The target is a protein-serine/threonine phosphatase from Catovirus, possibly just one domain of it.

Target sequence: MSYILSYLSATYRVVSDKMCEYWDTKENNTNDRHFINPSIYDQYVAFFSKPTHIIDNIYLGSAFNAANFSQLSDLDIHVIINVTKEISIHFPDNYLYKKFELYDNDNENIGKYLNDIYNFIEEQQHKKIFIHCKMGASRSASVVIFYLMKKYNMNLDSAIDFVKKKRMIINPNSRFIETLSLMEQKI

Starting minibinder sequence: MSEKVKATRKLAGKLMFEAGEVMYEVSVDPDVDLEEAIETLEDIADDLKDAAEFLEEDGSEEALYAAIKTKVFIDFLEDIIDSLKDQLDDLN

This is the structural model for those sequences.
């Protein structure tokens, strides 16, 4: 497994370099909050790559990271926030888990959970926290965006940009973006 | 760790890497044969399911950890396959 992850990391860098010009074009479209859908290879690389350190004690990642005891142990993760219905808790004796069962679709009201998740994160300030969904791109990314908005008084666009610079594949669904925009007005 | 578990873990890793090579080609080659790519990924998923089953049945700690990772990857791979099938249907 470590050989494969090492090779995939090198391959990911090659693909990312080829895509740099494409991303530059999309960033020039500043009035459009449309996220560029990552290629399936970008999804594959992000799925395998170790959890992304975002800020403070917060790591963002995939279901593969959540299933990978070695990656979690190497980062000294102590708390795992699983924001999915479909992904199991794999190591209940090793980590403090909190699960919020969210679907990644246009009917899910993530807003009913965001403050509860925030409060839980603040209770764990001295511990490294891994927040994940399936890909670390929509559900868990939205949680991290809200965290930045509330704790650091970032507006929605700034919080999205901050996270996207660290984890390029984030692409919260439009319902989640709408919810975050409404909650921005109340912060 | 038994030699069979070690060999099966290496096979699963190789299959996951080969799936990534197919996904790379689909991502960068506009002339890729999408039907052939889907078939190859389905064959890889089937082989990964066999590997995960062997690892679960072995029951050692190392085998169970490998099975967990393999099963999570299979679920991801099946989502990719479904997405590609939808794309193929849209082209036809």
């Amino acid at each position: 497994m470590s050989y494969i992850l090492s090779y995939l990391s090198a391959t990911y860098r090659v693909v990312s370099d080829k895509m740099c010009e494409y991303w530059d074009t999309k960033e020039n479209n500043t009035n459009d909050r449309h996220f560029i859908n990552p290629s399936i290879y970008d999804q594959y690389v992000a799925f395998f790559s170790k959890p992304t350190h975002i800020i403070d004690n917060i790591y963002l990642g995939s279901a593969f990271n959540a299933a990978n005891f070695s990656q979690l142990s190497d980062l000294d993760i102590h708390v795992i926030i699983n924001v999915t219905k479909e992904i199991s808790i794999h190591f209940p004796d090793n980590y403090l888990y909190k699960k919020f069962e969210l679907y990644d679709n246009d009917n899910e009201n993530i807003g009913k959970y965001l403050n509860d998740i925030y409060n839980f994160i603040e209770e764990q300030q001295h511990k490294k926290i891994f927040i994940h969904c399936k890909m670390g791109a929509s559900r868990s990314a939205s949680v991290v965006i809200f965290y930045l908005m509330k704790k650091y008084n970032m507006n929605l666009d700034s919080a999205i940009d901050f996270v996207k610079k660290k984890r390029m594949i984030i692409n919260p669904n439009s319902r989640f973006i709408e919810t975050l925009s409404l909650m921005e007005q109340k912060i | 760790m038994s030699e069979k578990v070690k060999a099966t873990r290496k096979l699963a890793g190789k299959l996951m890497f080969e799936a990534g090579e197919v996904m790379y080609e689909v991502s960068v080659d506009p002339d890729v044969d999408l039907e052939e790519a889907i078939e190859t990924l389905e064959d890889i998923a089937d082989d990964l399911k066999d590997a995960a089953e062997f690892l679960e049945e072995d029951g050692s700690e190392e085998a169970l950890y490998a099975a967990i990772k393999t099963k999570v990857f299979i679920d991801f791979l099946e989502d990719i396959i479904d997405s590609l099938k939808d794309q193929l249907d849209d082209l036809n």

All structures and binding effects described here come from computed models of the complex, and none is measured.

What happens when the binder changes from E to P at position 62 and from Y to R at position 65? Both lie in helix 3, where E62 has no lasting contact with the target and Y65 rests against target F69 and F91.

Prediction: The modelled interface improves, and this variant becomes the parent sequence. P62 also stays clear of the target, while R65 keeps F69 but leaves F91. The binder shifts, bringing its M16 against target F64 and its Y24 and V28 against target F35. The new placement may explain the gain, but neither mutation can be credited alone.

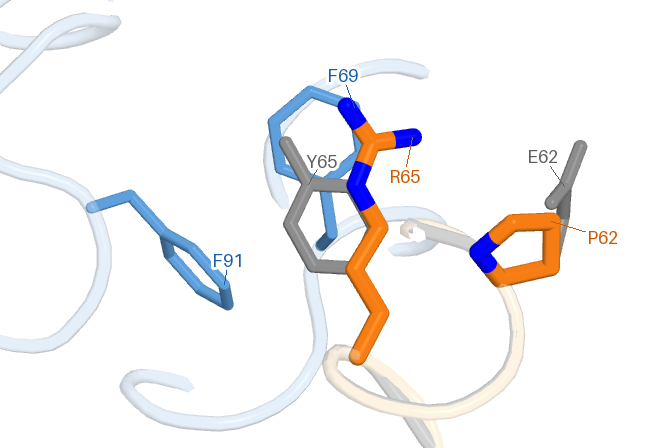
Y65R and E62P near target F69 and F91, with the old binder overlaid on the new pose; old side chains are gray, new ones orange and target residues blue. Throughout, dashed lines are the polar contacts of just the one model drawn; only those that persist from model to model count as bonds in the text.

How does the binder respond to F to E at position 17? This helix 1 ring only grazes target M19, C20 and Y44.

Prediction: The mutation is computed to be highly unfavorable, and the parent sequence stays. The variant finds no reliable placement on the target. Such faint contacts do not explain so large a loss.

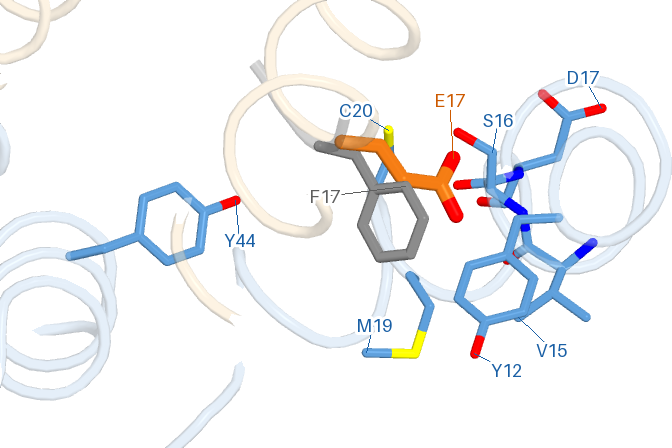
F17E overlaid on the parent pose, near target V15, M19, C20 and Y44.

What about S to L at position 27? In helix 1, binder S27 forms a hydrogen bond to the backbone of target Y41.

Prediction: Binding is predicted to weaken sharply, and no convincing complex emerges, so S27 is kept. Leucine has no side-chain group able to make that hydrogen bond, and it would probably cover a polar backbone group without offering it a partner.

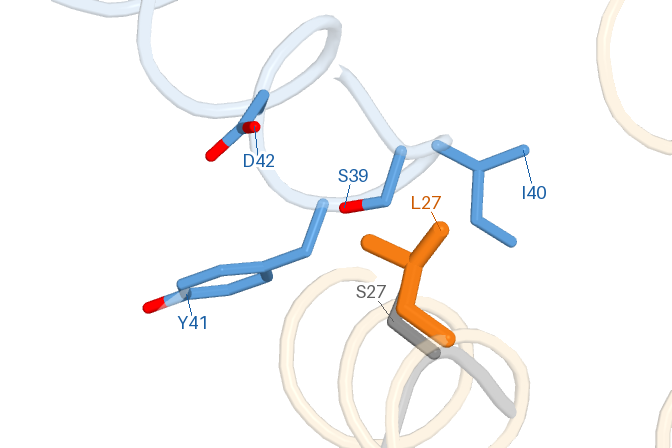
S27L overlaid on the parent pose, beside target S39, I40, Y41 and D42.

What is the effect of D to E at position 79? Binder D79, in helix 3, forms a salt bridge with target K134.

Prediction: This mutation is predicted to be severely damaging and is dropped. The binder's position becomes uncertain even though the negative charge is preserved. Glutamate is one carbon longer and more flexible, so the salt bridge may depend on aspartate's shorter reach.

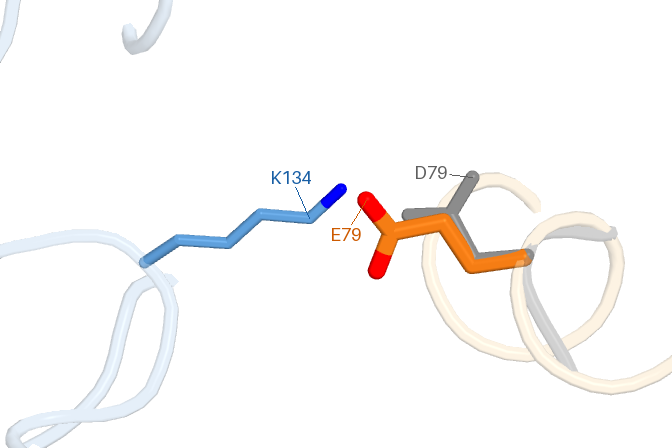
D79E overlaid on the parent pose, with target K134.

How does V to E at position 72 fare? This valine in binder helix 3 sits against target F47, A63 and A67.

Prediction: The modelled interface deteriorates badly, leaving no dependable binding arrangement, and the valine stays. An aromatic ring and alanine methyl groups make a nonpolar site. A carboxylate placed there would likely have to shed water with little to compensate it.

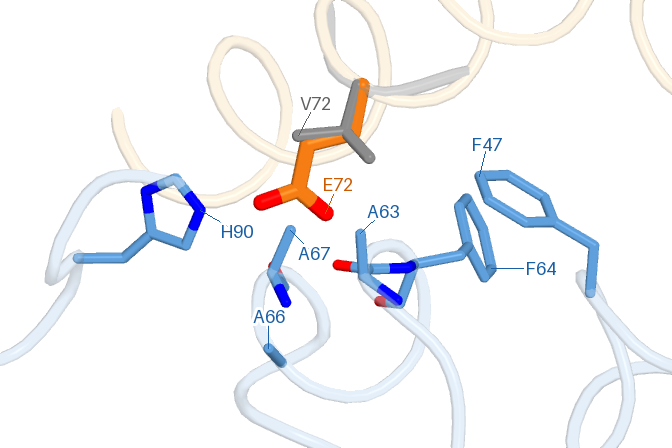
V72E overlaid on the parent pose, among target F47, A63, F64 and A67.

What follows from E to K at position 61? Binder E61 lies in helix 3 and makes no persistent contact with the target.

Prediction: The charge reversal is predicted to be advantageous, and the variant is the new parent sequence. K61 makes no persistent contact either. The binder moves again, and its Y24 and V28 leave target F35. The contacts do not account for the gain, which may be an indirect effect of charge or of helix placement.

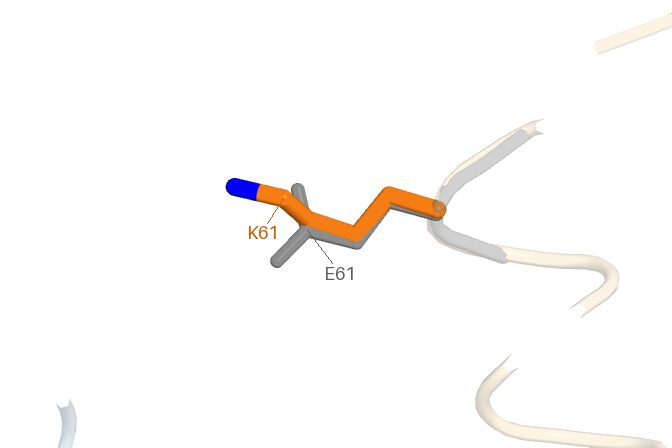
E61K with the old binder overlaid on the new pose, and no target residue near enough to draw.

What does L to R at position 84 do? Binder L84, late in helix 3, leans on target I40.

Prediction: Predicted binding is weaker, so the leucine is retained. R84 still touches I40, and binder F17 picks up target L8. Arginine's carbon chain can lie along an isoleucine, but its charged tip may be a poor match for this nonpolar neighbor.

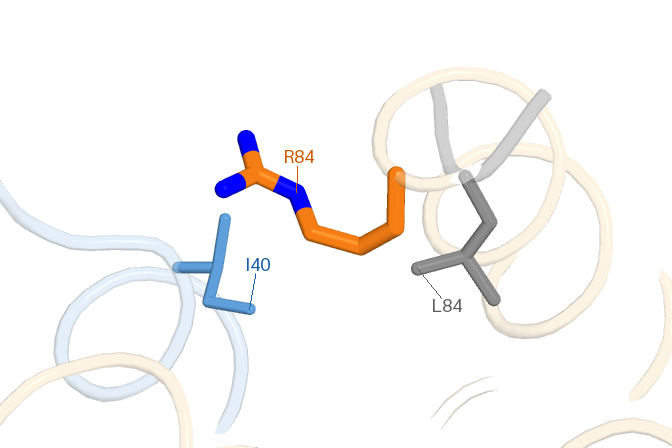
L84R beside target I40.

What happens with F to E at position 76? From binder helix 3, F76 nestles among target Q43, Y44, F47 and M135.

Prediction: The variant is computed to be very unfavorable and is set aside, with no trustworthy model of the bound state. The aromatic and methionine side chains here probably need a broad nonpolar partner, whereas glutamate is smaller and charged.

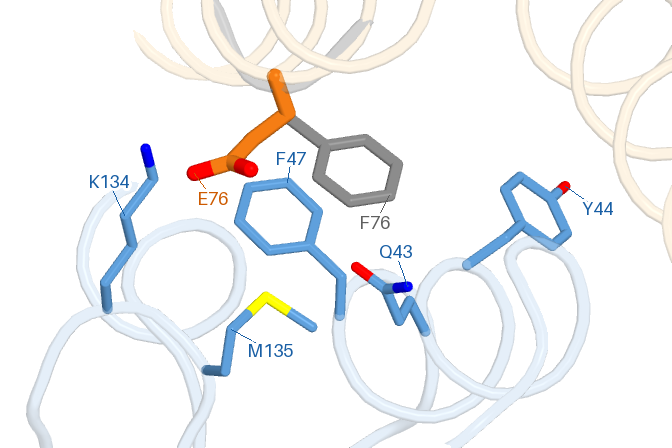
F76E overlaid on the parent pose, among target Q43, Y44, F47 and M135.

How does F to E at position 17 behave now that the parent sequence carries K61? In the current arrangement, binder F17 lies against target F48.

Prediction: This time the mutation is predicted to strengthen binding, and it joins the parent sequence. E17 keeps the contact with F48 and adds target V15, presumably through its carbon chain while the charge stays accessible to water. The earlier variant differs only at position 61, so the effect of this mutation appears to depend on the surrounding sequence and on how the binder sits.

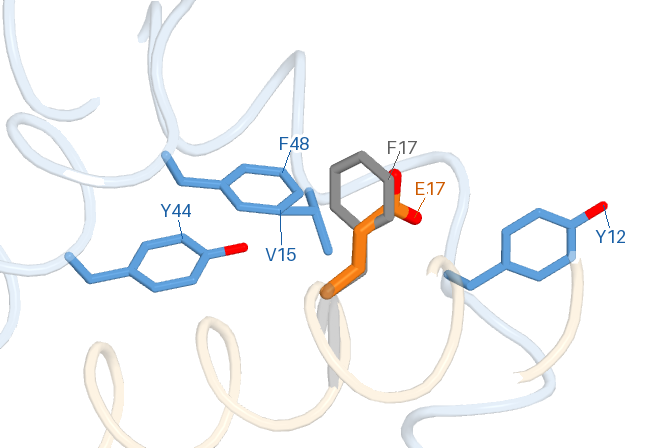
F17E near target Y12, V15, Y44 and F48, with the old binder overlaid on the new pose.

What about F to Y at position 76? The binder's phenylalanine still contacts target Q43, Y44, F47 and M135.

Prediction: The modelled interface deteriorates drastically and the binder has no well-defined placement, so F76 stays. Tyrosine adds only a hydroxyl, which may lack room or a hydrogen-bond partner. Together with the glutamate result, this suggests a snug site that resists polar groups.

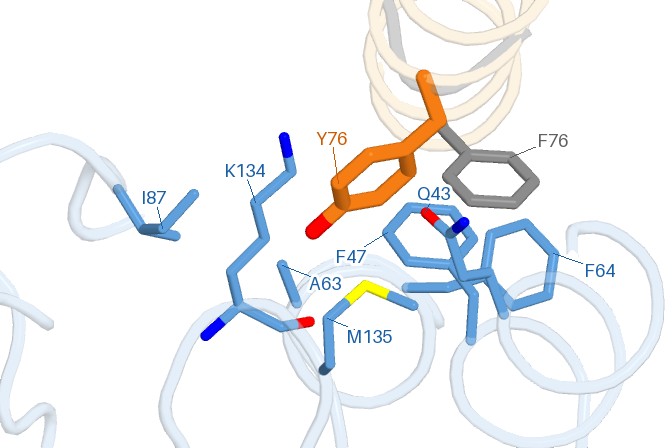
F76Y overlaid on the parent pose, near target Q43, F47, K134 and M135.

What comes of K to I at position 69? Binder K69, in helix 3, runs alongside target F64 and N68.

Prediction: Predicted binding is much weaker, and the lysine is kept. I69 retains both neighbors and adds target A67. The binder shifts, its D75 forming a salt bridge with target K134 while its E17 loses target F48. A rigid, branched side chain may seat the helix less well than a flexible lysine, and the added contacts evidently do not make up the difference.

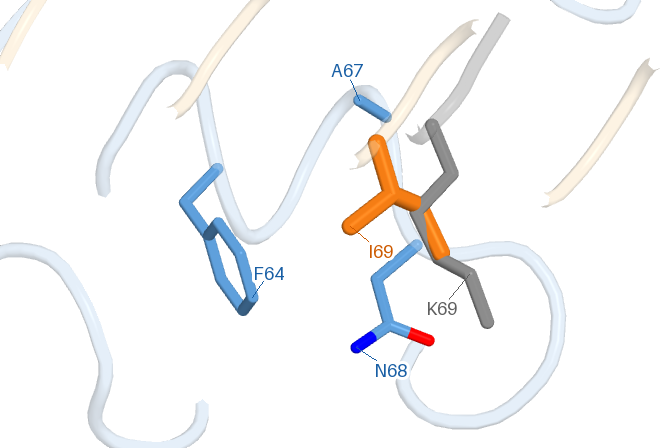
K69I beside target F64, A67 and N68.

What is the effect of L to F at position 84? The binder's leucine here touches target I40.

Prediction: The mutation is predicted to be tolerated, with no clear gain, and the parent sequence is unchanged. F84 also rests on I40, while binder V72 loses target F47. The larger ring seems to do the same nonpolar job as leucine without finding any new surface.

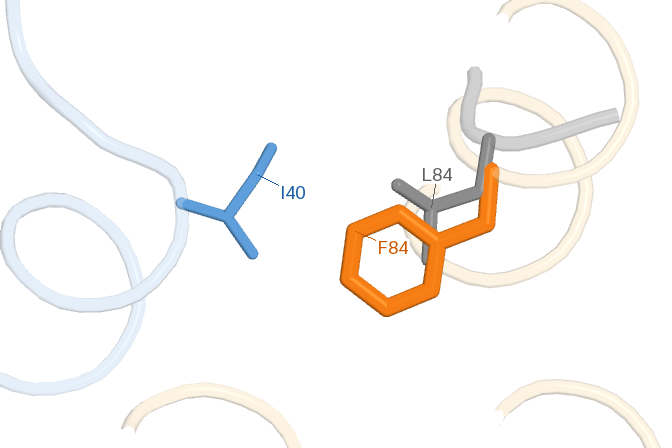
L84F beside target I40.

What happens when E to F at position 21 is paired with L to Q at position 84? Binder E21, in helix 1, touches target L8, and binder L84 touches target I40.

Prediction: Computed binding is about the same, and neither mutation is carried forward. F21 trades L8 for target Y7, adding a backbone-mediated hydrogen bond to that residue, and Q84 stays on I40. Position 84 may accept uncharged side chains fairly broadly, although opposing effects of the two mutations could be cancelling.

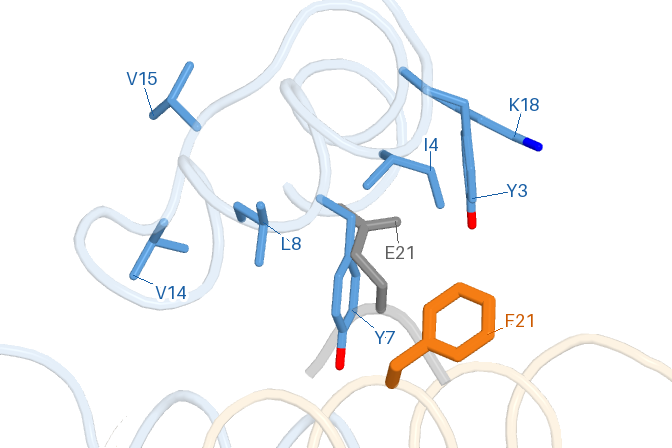
E21F, from the variant that also carries L84Q, near target I4, Y7, L8 and V15.

How does E to I at position 36 fare? Binder E36, in helix 2, just brushes target I4.

Prediction: The modelled interface is essentially unchanged, and E36 remains. I36 forms no stable contact with the target. The position probably lies too far toward the edge for a nonpolar side chain to bury useful surface.

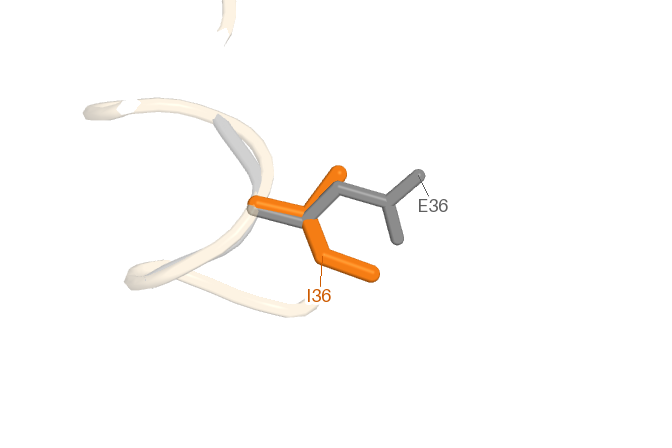
E36I with the old binder overlaid on the new pose, and no target residue near enough to draw.

What does F to I at position 73 do? In binder helix 3, F73 meets an aromatic cluster formed by target Y44, F47, F48 and F64.

Prediction: The mutation is computed to be unfavorable and is not adopted. I73 reaches only F48 and F64. As the binder shifts, its F76 gains target F48, but its M16 loses target F64 and its E17 loses target F48. Nonpolar character alone seems insufficient here, probably because spanning the cluster takes a large, flat ring.

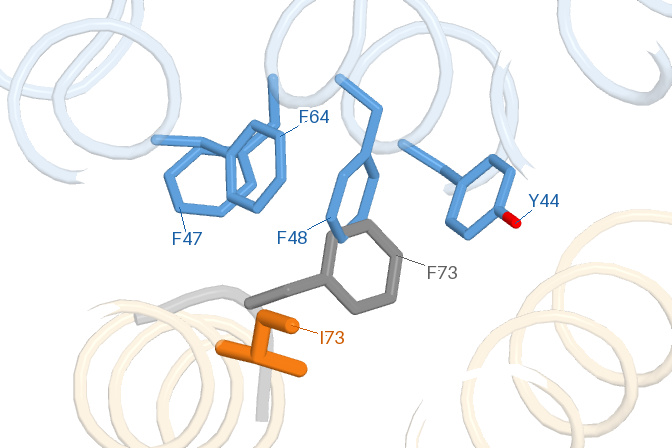
F73I among target Y44, F47, F48 and F64.

What follows from E to L at position 25 together with S to D at position 27? Both are in binder helix 1, where E25 has no regular target contact and S27 hydrogen bonds to the backbone of target Y41.

Prediction: The pair is predicted to be tolerated without a clear benefit, so the parent sequence stands. L25 reaches target I4 and Y7. D27 preserves the backbone bond, lies against Y41 and adds a hydrogen bond to target S39, while binder E36 bonds to the backbone of target I4. Set against the earlier leucine at 27, this suggests that the position needs a small hydrogen-bonding group, though the two mutations cannot be assessed separately.

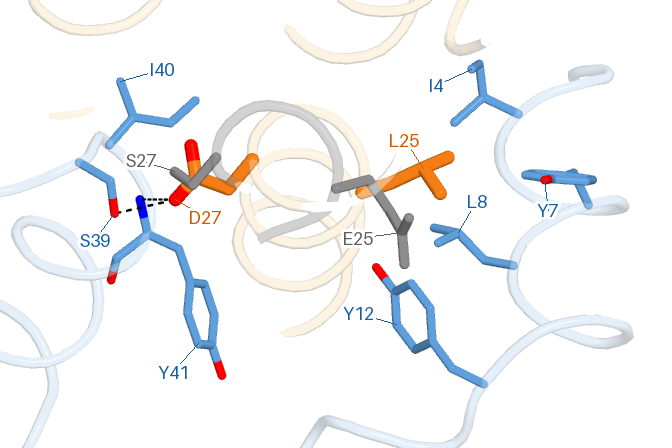
S27D and E25L near target I4, Y7, S39 and Y41.

The best design overall combines F to E at position 17, E to K at position 61, E to P at position 62 and Y to R at position 65. Its predicted binding is far stronger than that of the starting minibinder, and its interface is modelled with confidence.

Final sequence: MSEKVKATRKLAGKLMEEAGEVMYEVSVDPDVDLEEAIETLEDIADDLKDAAEFLEEDGSKPALRAAIKTKVFIDFLEDIIDSLKDQLDDLN

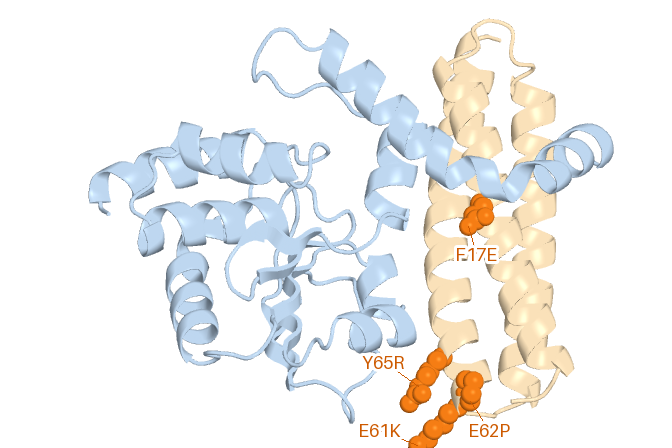
The whole final complex, with the target in pale blue, the binder in pale orange and the side chains that differ from the start as orange spheres.

What does this target want from a binder? The predictions favor a nonpolar core on helix 3: phenylalanine at 73 against target Y44, F47, F48 and F64, phenylalanine at 76 against target Y44, F47 and M135, and valine at 72 against target F47, A63 and A67. Around that core, they favor aspartate at 79 for target K134, lysine at 69 beside target F64 and N68, and a small hydrogen-bonding residue at 27 for the backbone of target Y41. Target I40, which also meets binder M23, V26 and I80, appears to prefer an uncharged partner at 84.

The predictions argue against charge at 72, polar groups at 76, isoleucine at 69 or 73, leucine at 27, a longer acid at 79 and arginine at 84. Variants with extra nonpolar side chains at 21, 25 or 36 bring no computed benefit. The predicted gains lie outside the core, in lysine at 61, proline at 62 paired with arginine at 65, and glutamate at 17, which is favored only once K61 is in place.